Mutational analysis of a nanobody designed against Spo0A

The target is the C-terminal region of the sporulation initiation factor Spo0A from Ruminococcus.

Target sequence: MNNVVAIIVKTLLNLGIAPNTKGYHYLRDVIFMCVTSNEHITNFSKTLYAKLADKYQTSECSIERAVRHAIKSGWYRHNEELAEKIFMNTLQSTNDIPTNSVFISTVSEWIRINCADLL

Starting nanobody, numbered sequentially rather than by an antibody scheme: QVQLVETGGGLVQPGGSLRLSCTASGYIYDNYLDNWVRQAPGKGLEWLSGISSSGNNIYYVDSVKGRFTISRDNAKNTLYLQMNSLQPDDTAVYFCARRVVDIERLTVTYYWGQGTQVTVSS

Predicted complex (target, then binder):
Amino acid sequence: MNNVVAIIVKTLLNLGIAPNTKGYHYLRDVIFMCVTSNEHITNFSKTLYAKLADKYQTSECSIERAVRHAIKSGWYRHNEELAEKIFMNTLQSTNDIPTNSVFISTVSEWIRINCADLL
Amino acid sequence: QVQLVETGGGLVQPGGSLRLSCTASGYIYDNYLDNWVRQAPGKGLEWLSGISSSGNNIYYVDSVKGRFTISRDNAKNTLYLQMNSLQPDDTAVYFCARRVVDIERLTVTYYWGQGTQVTVSS
């Protein structure tokens, strides 16, 4: 049952996220948790970052910073067609680079909708 | 490794009630969704209901809402399906299934029971 992970990886790479970064691994894992969740997630960033901090034996602040860096540094390389499909109207703010929370939730929802048969 | 065993099936008259049980044994995971799925004669699998390991999330397909109630007893590691107002169309083999998410390995695994027959006939 690794098709979900393969879709997440492909999506992140096409969104410009460099695979040699800590932020890439954190994004892969957190999106996996969102997409495969057996529970409704209410405290999205706090709950998920705590689980990552435990897995990687680091702080939530370090995870948030690494994720932010990965998104920002990769944004210029993204596949424009895929980014438009995933983020459509959500990128019409004064800052075109999504926040960590927006990036994670939007990509996760896109995968849930477009890949539901794999879940 | 999880083993699931369904019990409680049988023959019941239309309008009757039946309670199915699914007892789990083996490794205790902390993140899973338990499900009831049925297969009517000559038909495919039909998902009916699910309950998360925490008990906080309960789901039903519309066709059974109000008639079927999913519950669990964590002390007995047992999943239940209370079926009321049974009709001939409810005749099927009923399976329990446990969907386990492992965030360390990034895997999703389903464990299935062998099923129990429910027959609704006048």
């Amino acid at each position: 049952m690794n098709n979900v992970v393969a879709i997440i990886v492909k999506t992140l790479l096409n969104l410009g996220i460099a695979p040699n970064t800590k932020g890439y691994h954190y994004l892969r894992d957190v999106i996996f948790m969102c997409v495969t969740s057996n529970e409704h997630i209410t405290n999205f960033s706090k709950t998920l970052y705590a689980k990552l901090a435990d897995k990687y034996q680091t702080s939530e602040c370090s995870i948030e910073r690494a994720v932010r860096h990965a998104i920002k540094s990769g944004w210029y390389r993204h596949n424009e067609e895929l980014a438009e499909k995933i983020f459509m109207n959500t990128l019409q703010s004064t800052n075109d680079i999504p926040t960590n929370s927006v990036f994670i939730s939007t990509v996760s929802e896109w995968i849930r909708i477009n890949c539901a048969d794999l879940l | 490794q999880v083993q699931l065993v369904e019990t409680g099936g049988g023959l019941v008259q239309p309008g009757g009630s039946l309670r199915l049980s699914c007892t789990a044994s083996g490794y205790i995971y902390d993140n899973y969704l338990d499900n009831w799925v049925r297969q009517a004669p000559g038909k495919g699998l039909e998902w009916l209901s699910g309950i998360s390991s925490s008990g906080n999330n309960i789901y039903y397909v519309d066709s059974v809402k109000g008639r079927f109630t999913i519950s669990r007893d964590n002390a007995k590691n047992t999943l239940y399906l209370q079926m009321n107002s049974l009709q001939p169309d409810d005749t099927a083999v009923y399976f329990c299934a446990r969907r386990v998410v492992d965030i360390e390995r990034l895997t999703v695994t389903y464990y299935w029971g062998q099923g129990t027959q429910v027959t609704v006939s006048s």

All structures and binding outcomes described here are computed predictions, and none has been measured.

The first design places leucine in place of Val101 and tyrosine in place of Asp102, both in the nanobody's CDR3. Val101 rests against target Phe32 and Thr36, while Asp102 only grazes Phe32. For this binder, the pair of mutations is predicted to hinder binding. The variant cannot be placed reliably on the target, so there are no contacts to show which mutation is responsible. The starting sequence remains the working design.

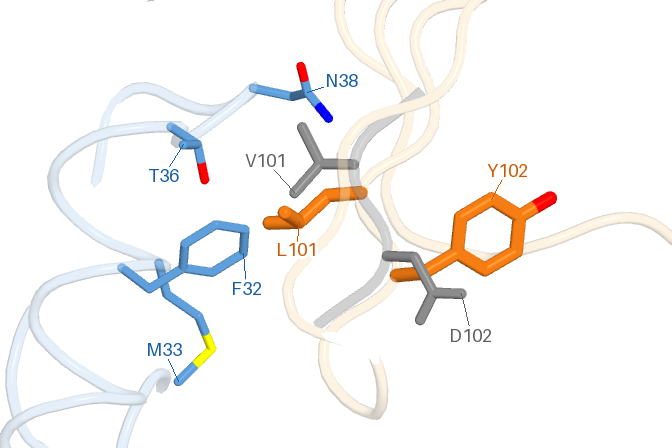
Leucine in place of Val101 and tyrosine in place of Asp102 near target Phe32 and Thr36, with old side chains gray, new ones orange and target residues blue. These views use one predicted model apiece and draw its polar contacts as dashes; the text goes by what most predictions agree on, which may be fewer bonds.

The second design has glycine in place of Leu33 in CDR1 and glutamine in place of Glu104 in CDR3. Leu33 lies against target Asn38, and Glu104 meets target Lys55 through packing and a backbone hydrogen bond. The predicted affinity conferred by these mutations exceeds that of the working design, and both are carried forward. Gly33 scarcely reaches Asn38, while Gln104 still lies along Lys55 without the hydrogen bond. Elsewhere, binder Arg99 gains packing against target Thr36, and binder Val108 against target Met1. Removing the leucine may let the loops settle differently, although neither mutation can be credited alone.

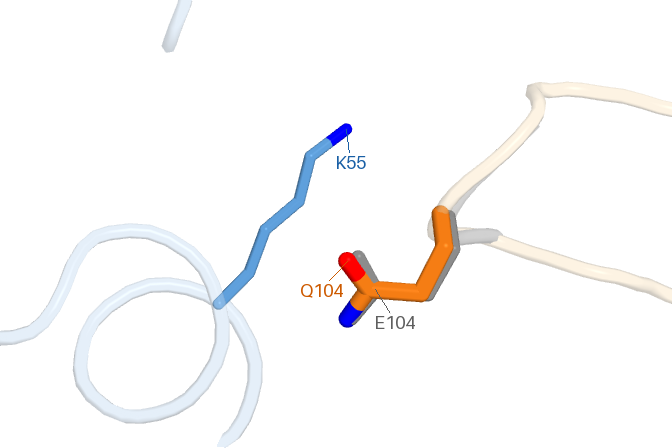
Glutamine in place of Glu104, beside target Lys55.

The next design puts tyrosine in place of Asn57, a CDR2 residue that sits against target Glu39 and His40 and hydrogen bonds to both, including the His40 backbone. Grafting this mutation onto the working design greatly loosens its predicted grip on the target. No dependable bound arrangement emerges. A bulky ring is probably a poor substitute for a small amide that can both donate and accept hydrogen bonds at close range.

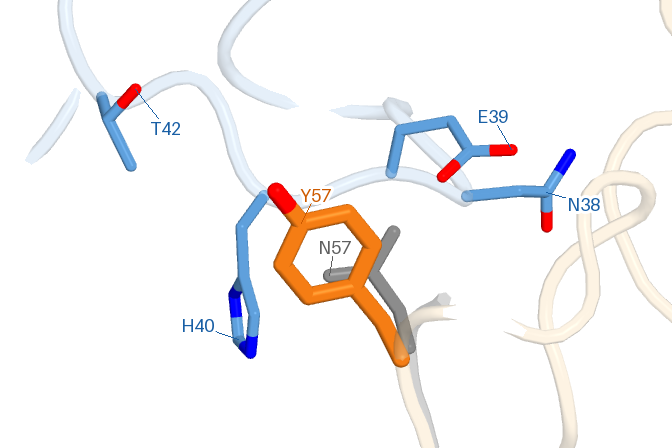
Tyrosine in place of Asn57, superimposed on the earlier design's pose near target Glu39 and His40.

Also in CDR2, glycine is tried in place of Ser54, which hydrogen bonds to target Glu39. Next to the working design, this variant is predicted to bind worse. Gly54 reaches Glu39 only through a backbone hydrogen bond, which suggests that the serine hydroxyl, a good donor to a carboxylate, supplies something the main chain cannot.

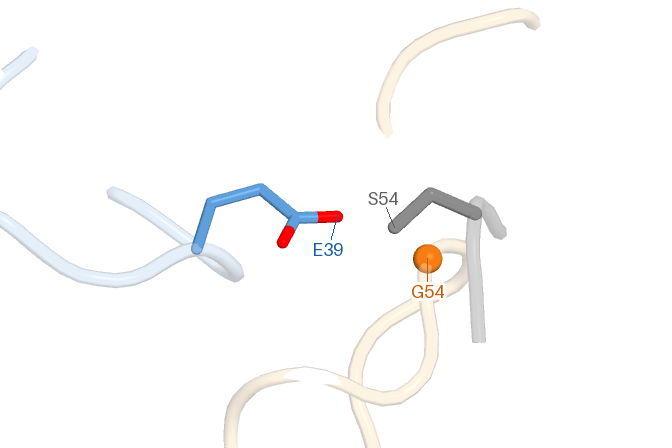
Glycine in place of Ser54, beside target Glu39.

The fifth design combines glutamate in place of Asp102 with lysine in place of Leu106, both in CDR3. Asp102 has only marginal contact with target Phe32, whereas Leu106 nestles among target Val5, Arg28, Asp29 and Phe32. For this binder, the combination is expected to hinder binding severely. The modelled complex is too uncertain to interpret. Placing a charge against valine and phenylalanine, and close to an arginine, is a plausible cause, but the glutamate may also contribute.

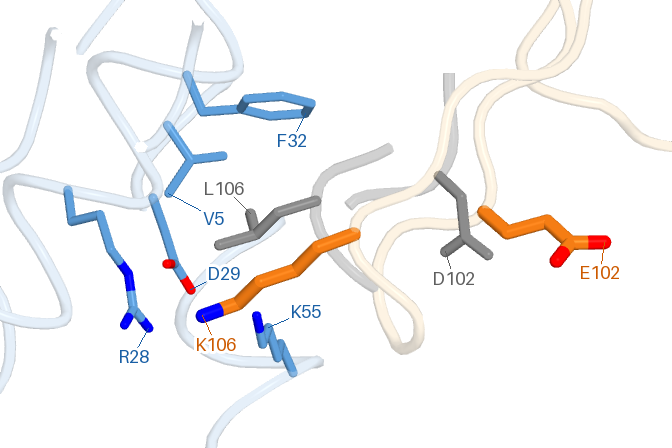
Lysine in place of Leu106 and glutamate in place of Asp102, overlaid on the earlier design's pose with target Val5, Arg28, Asp29 and Phe32.

Histidine is then introduced in place of both Asn57 in CDR2 and Val108 in CDR3. The asparagine hydrogen bonds to target Glu39 and His40, and the valine touches target Met1 and Thr36. The computed affinity of this variant trails that of the working design. His57 lies against Glu39 and His40 without hydrogen bonding to either, and His108 retains only Thr36. Binder Arg99 loses a hydrogen bond to target Asn38 and binder Val101 loses its packing with Thr36, although binder Leu106 gains a backbone hydrogen bond to target Asn2. As with tyrosine, a ring at position 57 seems unable to replace the amide, though its effect here cannot be separated from that of His108.

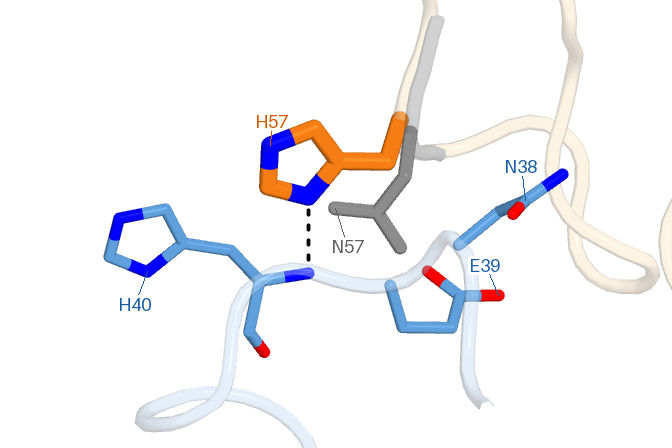
Histidine in place of Asn57 near target Asn38, Glu39 and His40, with the earlier binder superimposed on the new pose.

The seventh design carries only tyrosine in place of Leu106, the CDR3 residue seated among target Val5, Arg28, Asp29 and Phe32. Introducing it into the working design sharply weakens the modelled hold on the target. The variant has no well-defined binding position. Since this mutation stands alone, it suggests that the site suits a compact aliphatic side chain and poorly accommodates a longer ring with a polar tip.

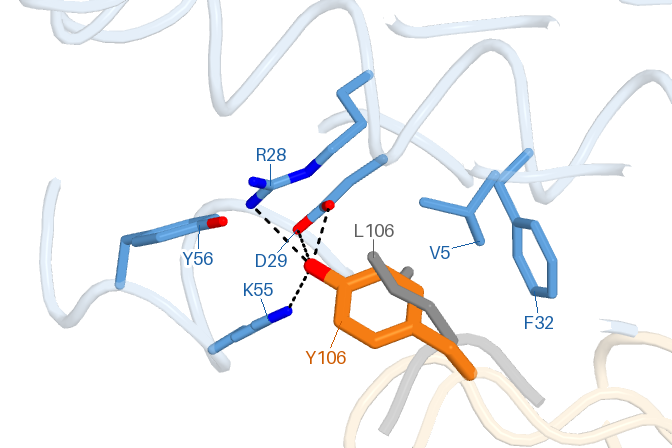
Tyrosine in place of Leu106, with target Val5, Arg28, Asp29 and Phe32.

Nearby in CDR3, phenylalanine is put in place of Ile103, which contacts target Asp29, Phe32 and Met33 and forms a backbone hydrogen bond with target Lys55. Compared with the working design, the variant is predicted to bind better, and the mutation is retained. Phe103 gives up Phe32 but keeps the other interactions and adds packing against target Lys51, Leu52 and Lys55. Hydrogen bonds also appear from binder Asn31 to target Asn38 and from binder Ser53 to target Glu39. The ring probably spans this helical surface more fully, covering methionine, leucine and the hydrocarbon stems of the lysines.

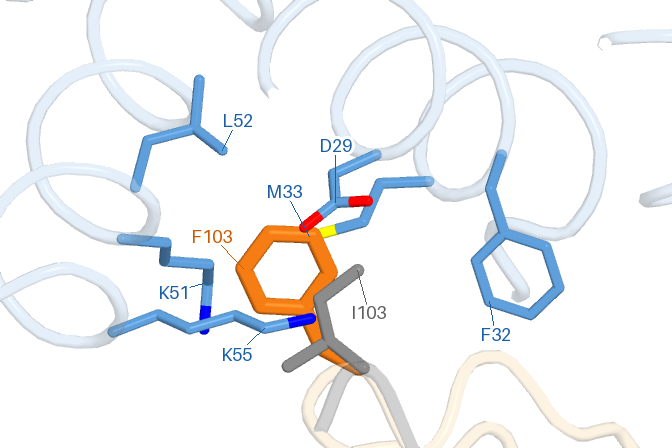
Phenylalanine in place of Ile103, among target Asp29, Phe32, Met33, Lys51, Leu52 and Lys55.

The ninth design has lysine in place of Arg99, a CDR3 residue that hydrogen bonds to the backbone of target Thr36 and, through both side chain and backbone, to target Asn38. In this binder, the exchange is predicted to impair binding. Lys99 keeps only the bond to Thr36, and target Glu39 loses its packing with binder Ser52 and its hydrogen bond with binder Ser53. Positive charge alone appears insufficient, perhaps because the broad guanidinium group can bridge acceptors that a single amine cannot.

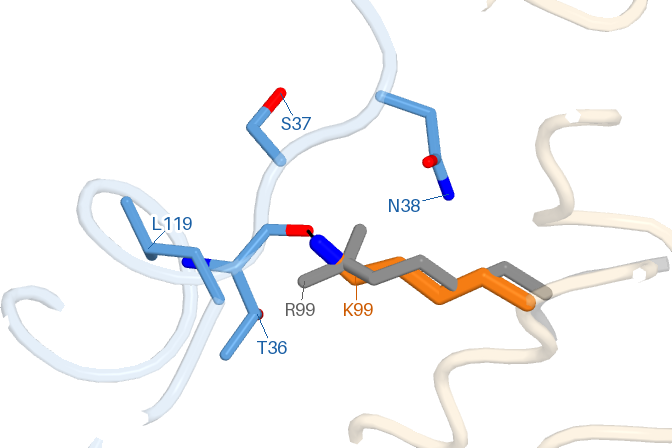
Lysine in place of Arg99, near target Thr36, Ser37 and Asn38.

Glutamine is next tested in place of Ser53, which hydrogen bonds from CDR2 to target Glu39. The predicted affinity it confers roughly equals that of the working design, which keeps its serine. Gln53 bonds to Glu39 through the backbone, and binder Asn57 gains a hydrogen bond to target His40. Either these contacts compensate, or the hydroxyl at position 53 contributes little.

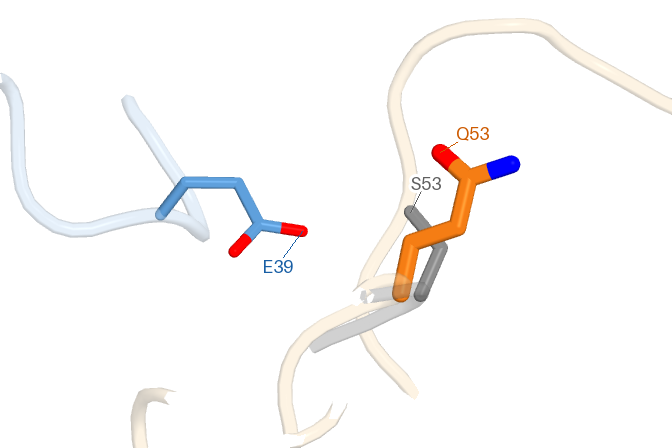
Glutamine in place of Ser53, beside target Glu39.

The eleventh design pairs valine in place of Phe103 with tryptophan in place of Leu106. In CDR3, Phe103 covers target Asp29, Met33, Lys51, Leu52 and Lys55, and Leu106 adjoins target Val5, Arg28, Asp29 and Phe32. Grafting both onto the working design is predicted to loosen its grip greatly. Val103 reaches only Phe32 and Met33 and lacks the backbone bond to Lys55, while Trp106 loses Asp29. Among other shifts, binder Val101 parts from Phe32. Too little bulk at 103 and too much at 106 would agree with the earlier single mutations, but the share of each is unknown.

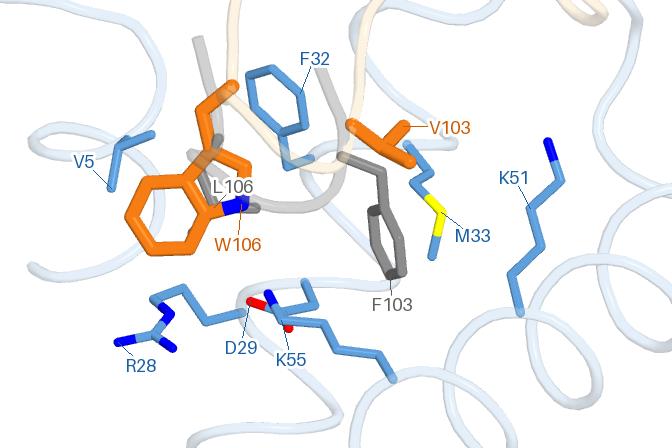
Valine in place of Phe103 and tryptophan in place of Leu106, with target Val5, Arg28, Phe32, Met33 and Lys55.

In CDR1, tryptophan is then placed in place of Tyr32, which only brushes target Asn38. Next to the working design, this variant is expected to bind far worse. It yields no trustworthy complex, and the tyrosine's slight contact does not explain so large an effect. The larger ring may disturb the nanobody's own loop structure.

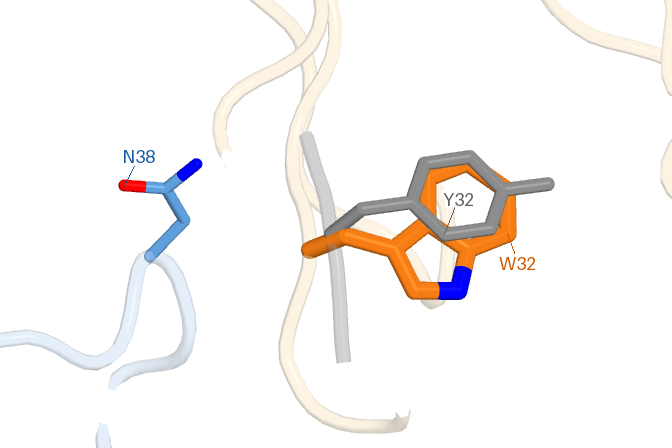
Tryptophan in place of Tyr32, near target Asn38.

The thirteenth design has arginine in place of Gly33 in CDR1 and threonine in place of Ser52 in CDR2. Gly33 hardly meets target Asn38, while Ser52 fits against Asn38 and target Glu39 and hydrogen bonds to the latter. For this binder, the two mutations are computed to hinder binding. Arg33 now presses against Asn38, and Thr52 keeps only the Glu39 contacts. Hydrogen bonds are lost from binder Ser53 to Glu39 and from binder Asn57 to the Asn38 backbone. Added bulk from either mutation may crowd this target loop.

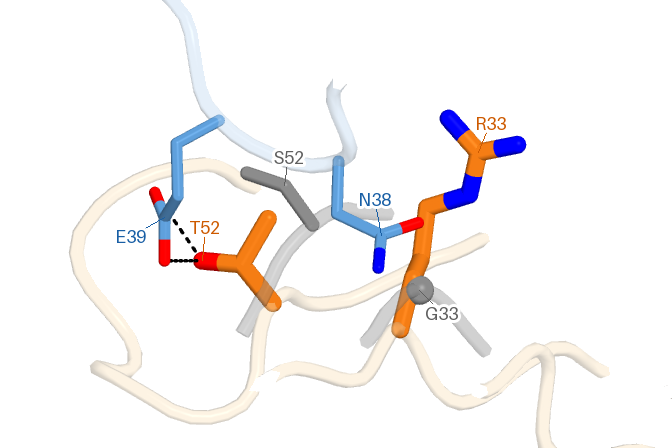
Arginine in place of Gly33 and threonine in place of Ser52, beside target Asn38 and Glu39.

Another design puts glycine in place of Asn56, a CDR2 residue that hydrogen bonds to target Glu39 and the backbone of target His40. The resulting affinity is predicted to be about that of the working design, and the mutation is not adopted. Gly56 makes only faint contact with either residue. The asparagine's bonds may be worth little more than the bonds to water that would replace them.

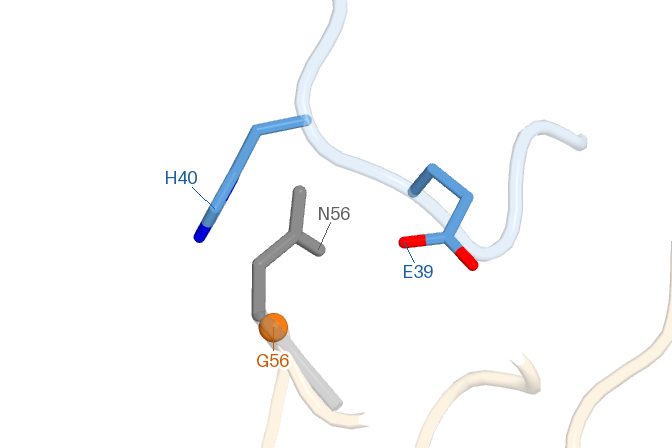
Glycine in place of Asn56, near target Glu39 and His40.

The fifteenth design introduces aspartate in place of Asn31, which hydrogen bonds from CDR1 to target Asn38. Adding this mutation to the working design improves its predicted grip, and it is carried forward. Asp31 hydrogen bonds to both the side chain and backbone of Asn38, and also bonds to and rests against target Ser37. Binder Asn57 gains a hydrogen bond to target His40, while binder Ser52 loses its packing with target Glu39. The carboxylate, similar in size to the amide but accepting through both oxygens, probably matches this loop's donors better.

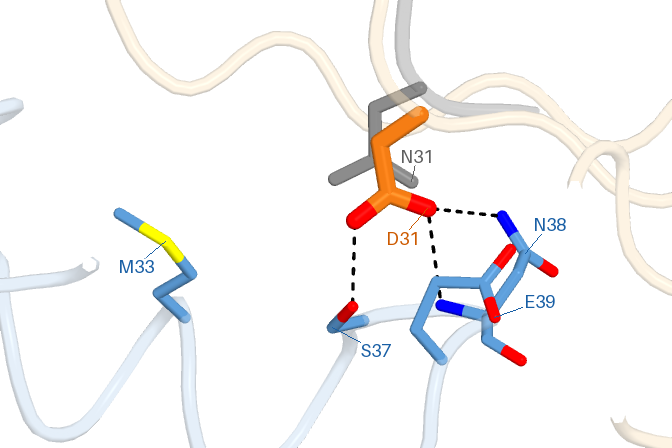
Aspartate in place of Asn31, beside target Ser37 and Asn38.

Isoleucine is then tried in place of Val101, the CDR3 residue lying against target Phe32 and Thr36. Beside the working design, the variant is predicted to bind about equally well, so valine stays. Ile101 touches the same residues, and its extra carbon apparently finds little more surface to cover.

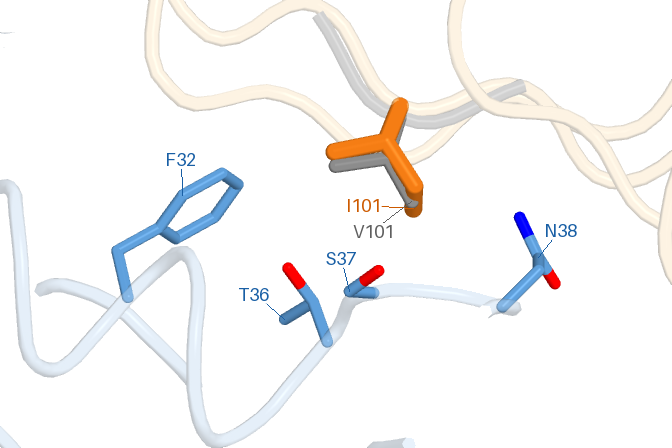
Isoleucine in place of Val101, near target Phe32 and Thr36.

The best design overall is the fifteenth, with glycine in place of Leu33, glutamine in place of Glu104, phenylalanine in place of Ile103 and aspartate in place of Asn31. It is predicted to bind far better than the starting nanobody, and its interface is modelled with confidence.

Final sequence: QVQLVETGGGLVQPGGSLRLSCTASGYIYDDYGDNWVRQAPGKGLEWLSGISSSGNNIYYVDSVKGRFTISRDNAKNTLYLQMNSLQPDDTAVYFCARRVVDFQRLTVTYYWGQGTQVTVSS

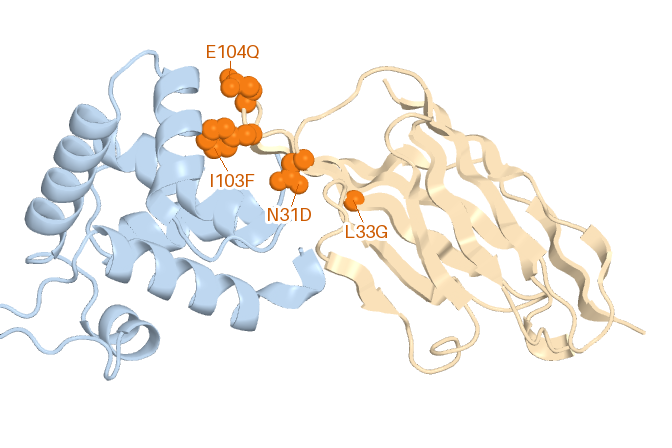
The final complex, with the target pale blue, the binder pale orange and side chains that differ from the start shown as orange spheres.

The predictions favor a binder that brings fitted nonpolar side chains to the target's helices. An aromatic ring at binder position 103 reaches from target Met33 to Lys51, Leu52 and Lys55, and leucine at 106 suits the site beside target Arg28, Asp29 and Phe32. Valine or isoleucine at 101 covers target Phe32 and Thr36, with binder Val108 alongside.

At the target loop from Ser37 to His40, the predictions favor closely matched hydrogen bonding from the binder: aspartate at 31, serines at 52 and 54, asparagine at 57 and arginine at 99. Binder Gly33 and Gln104 are supported only as a pair, while positions 53 and 56 tolerate the mutations tried. The predictions argue against rings at 57 and 106, tryptophan at 32, lysine at 99 and loss of the hydroxyl at 54. Less certainly, because the evidence comes from paired mutations, they also disfavor a charge at 106, a small side chain at 103 and added bulk at 33 and 52.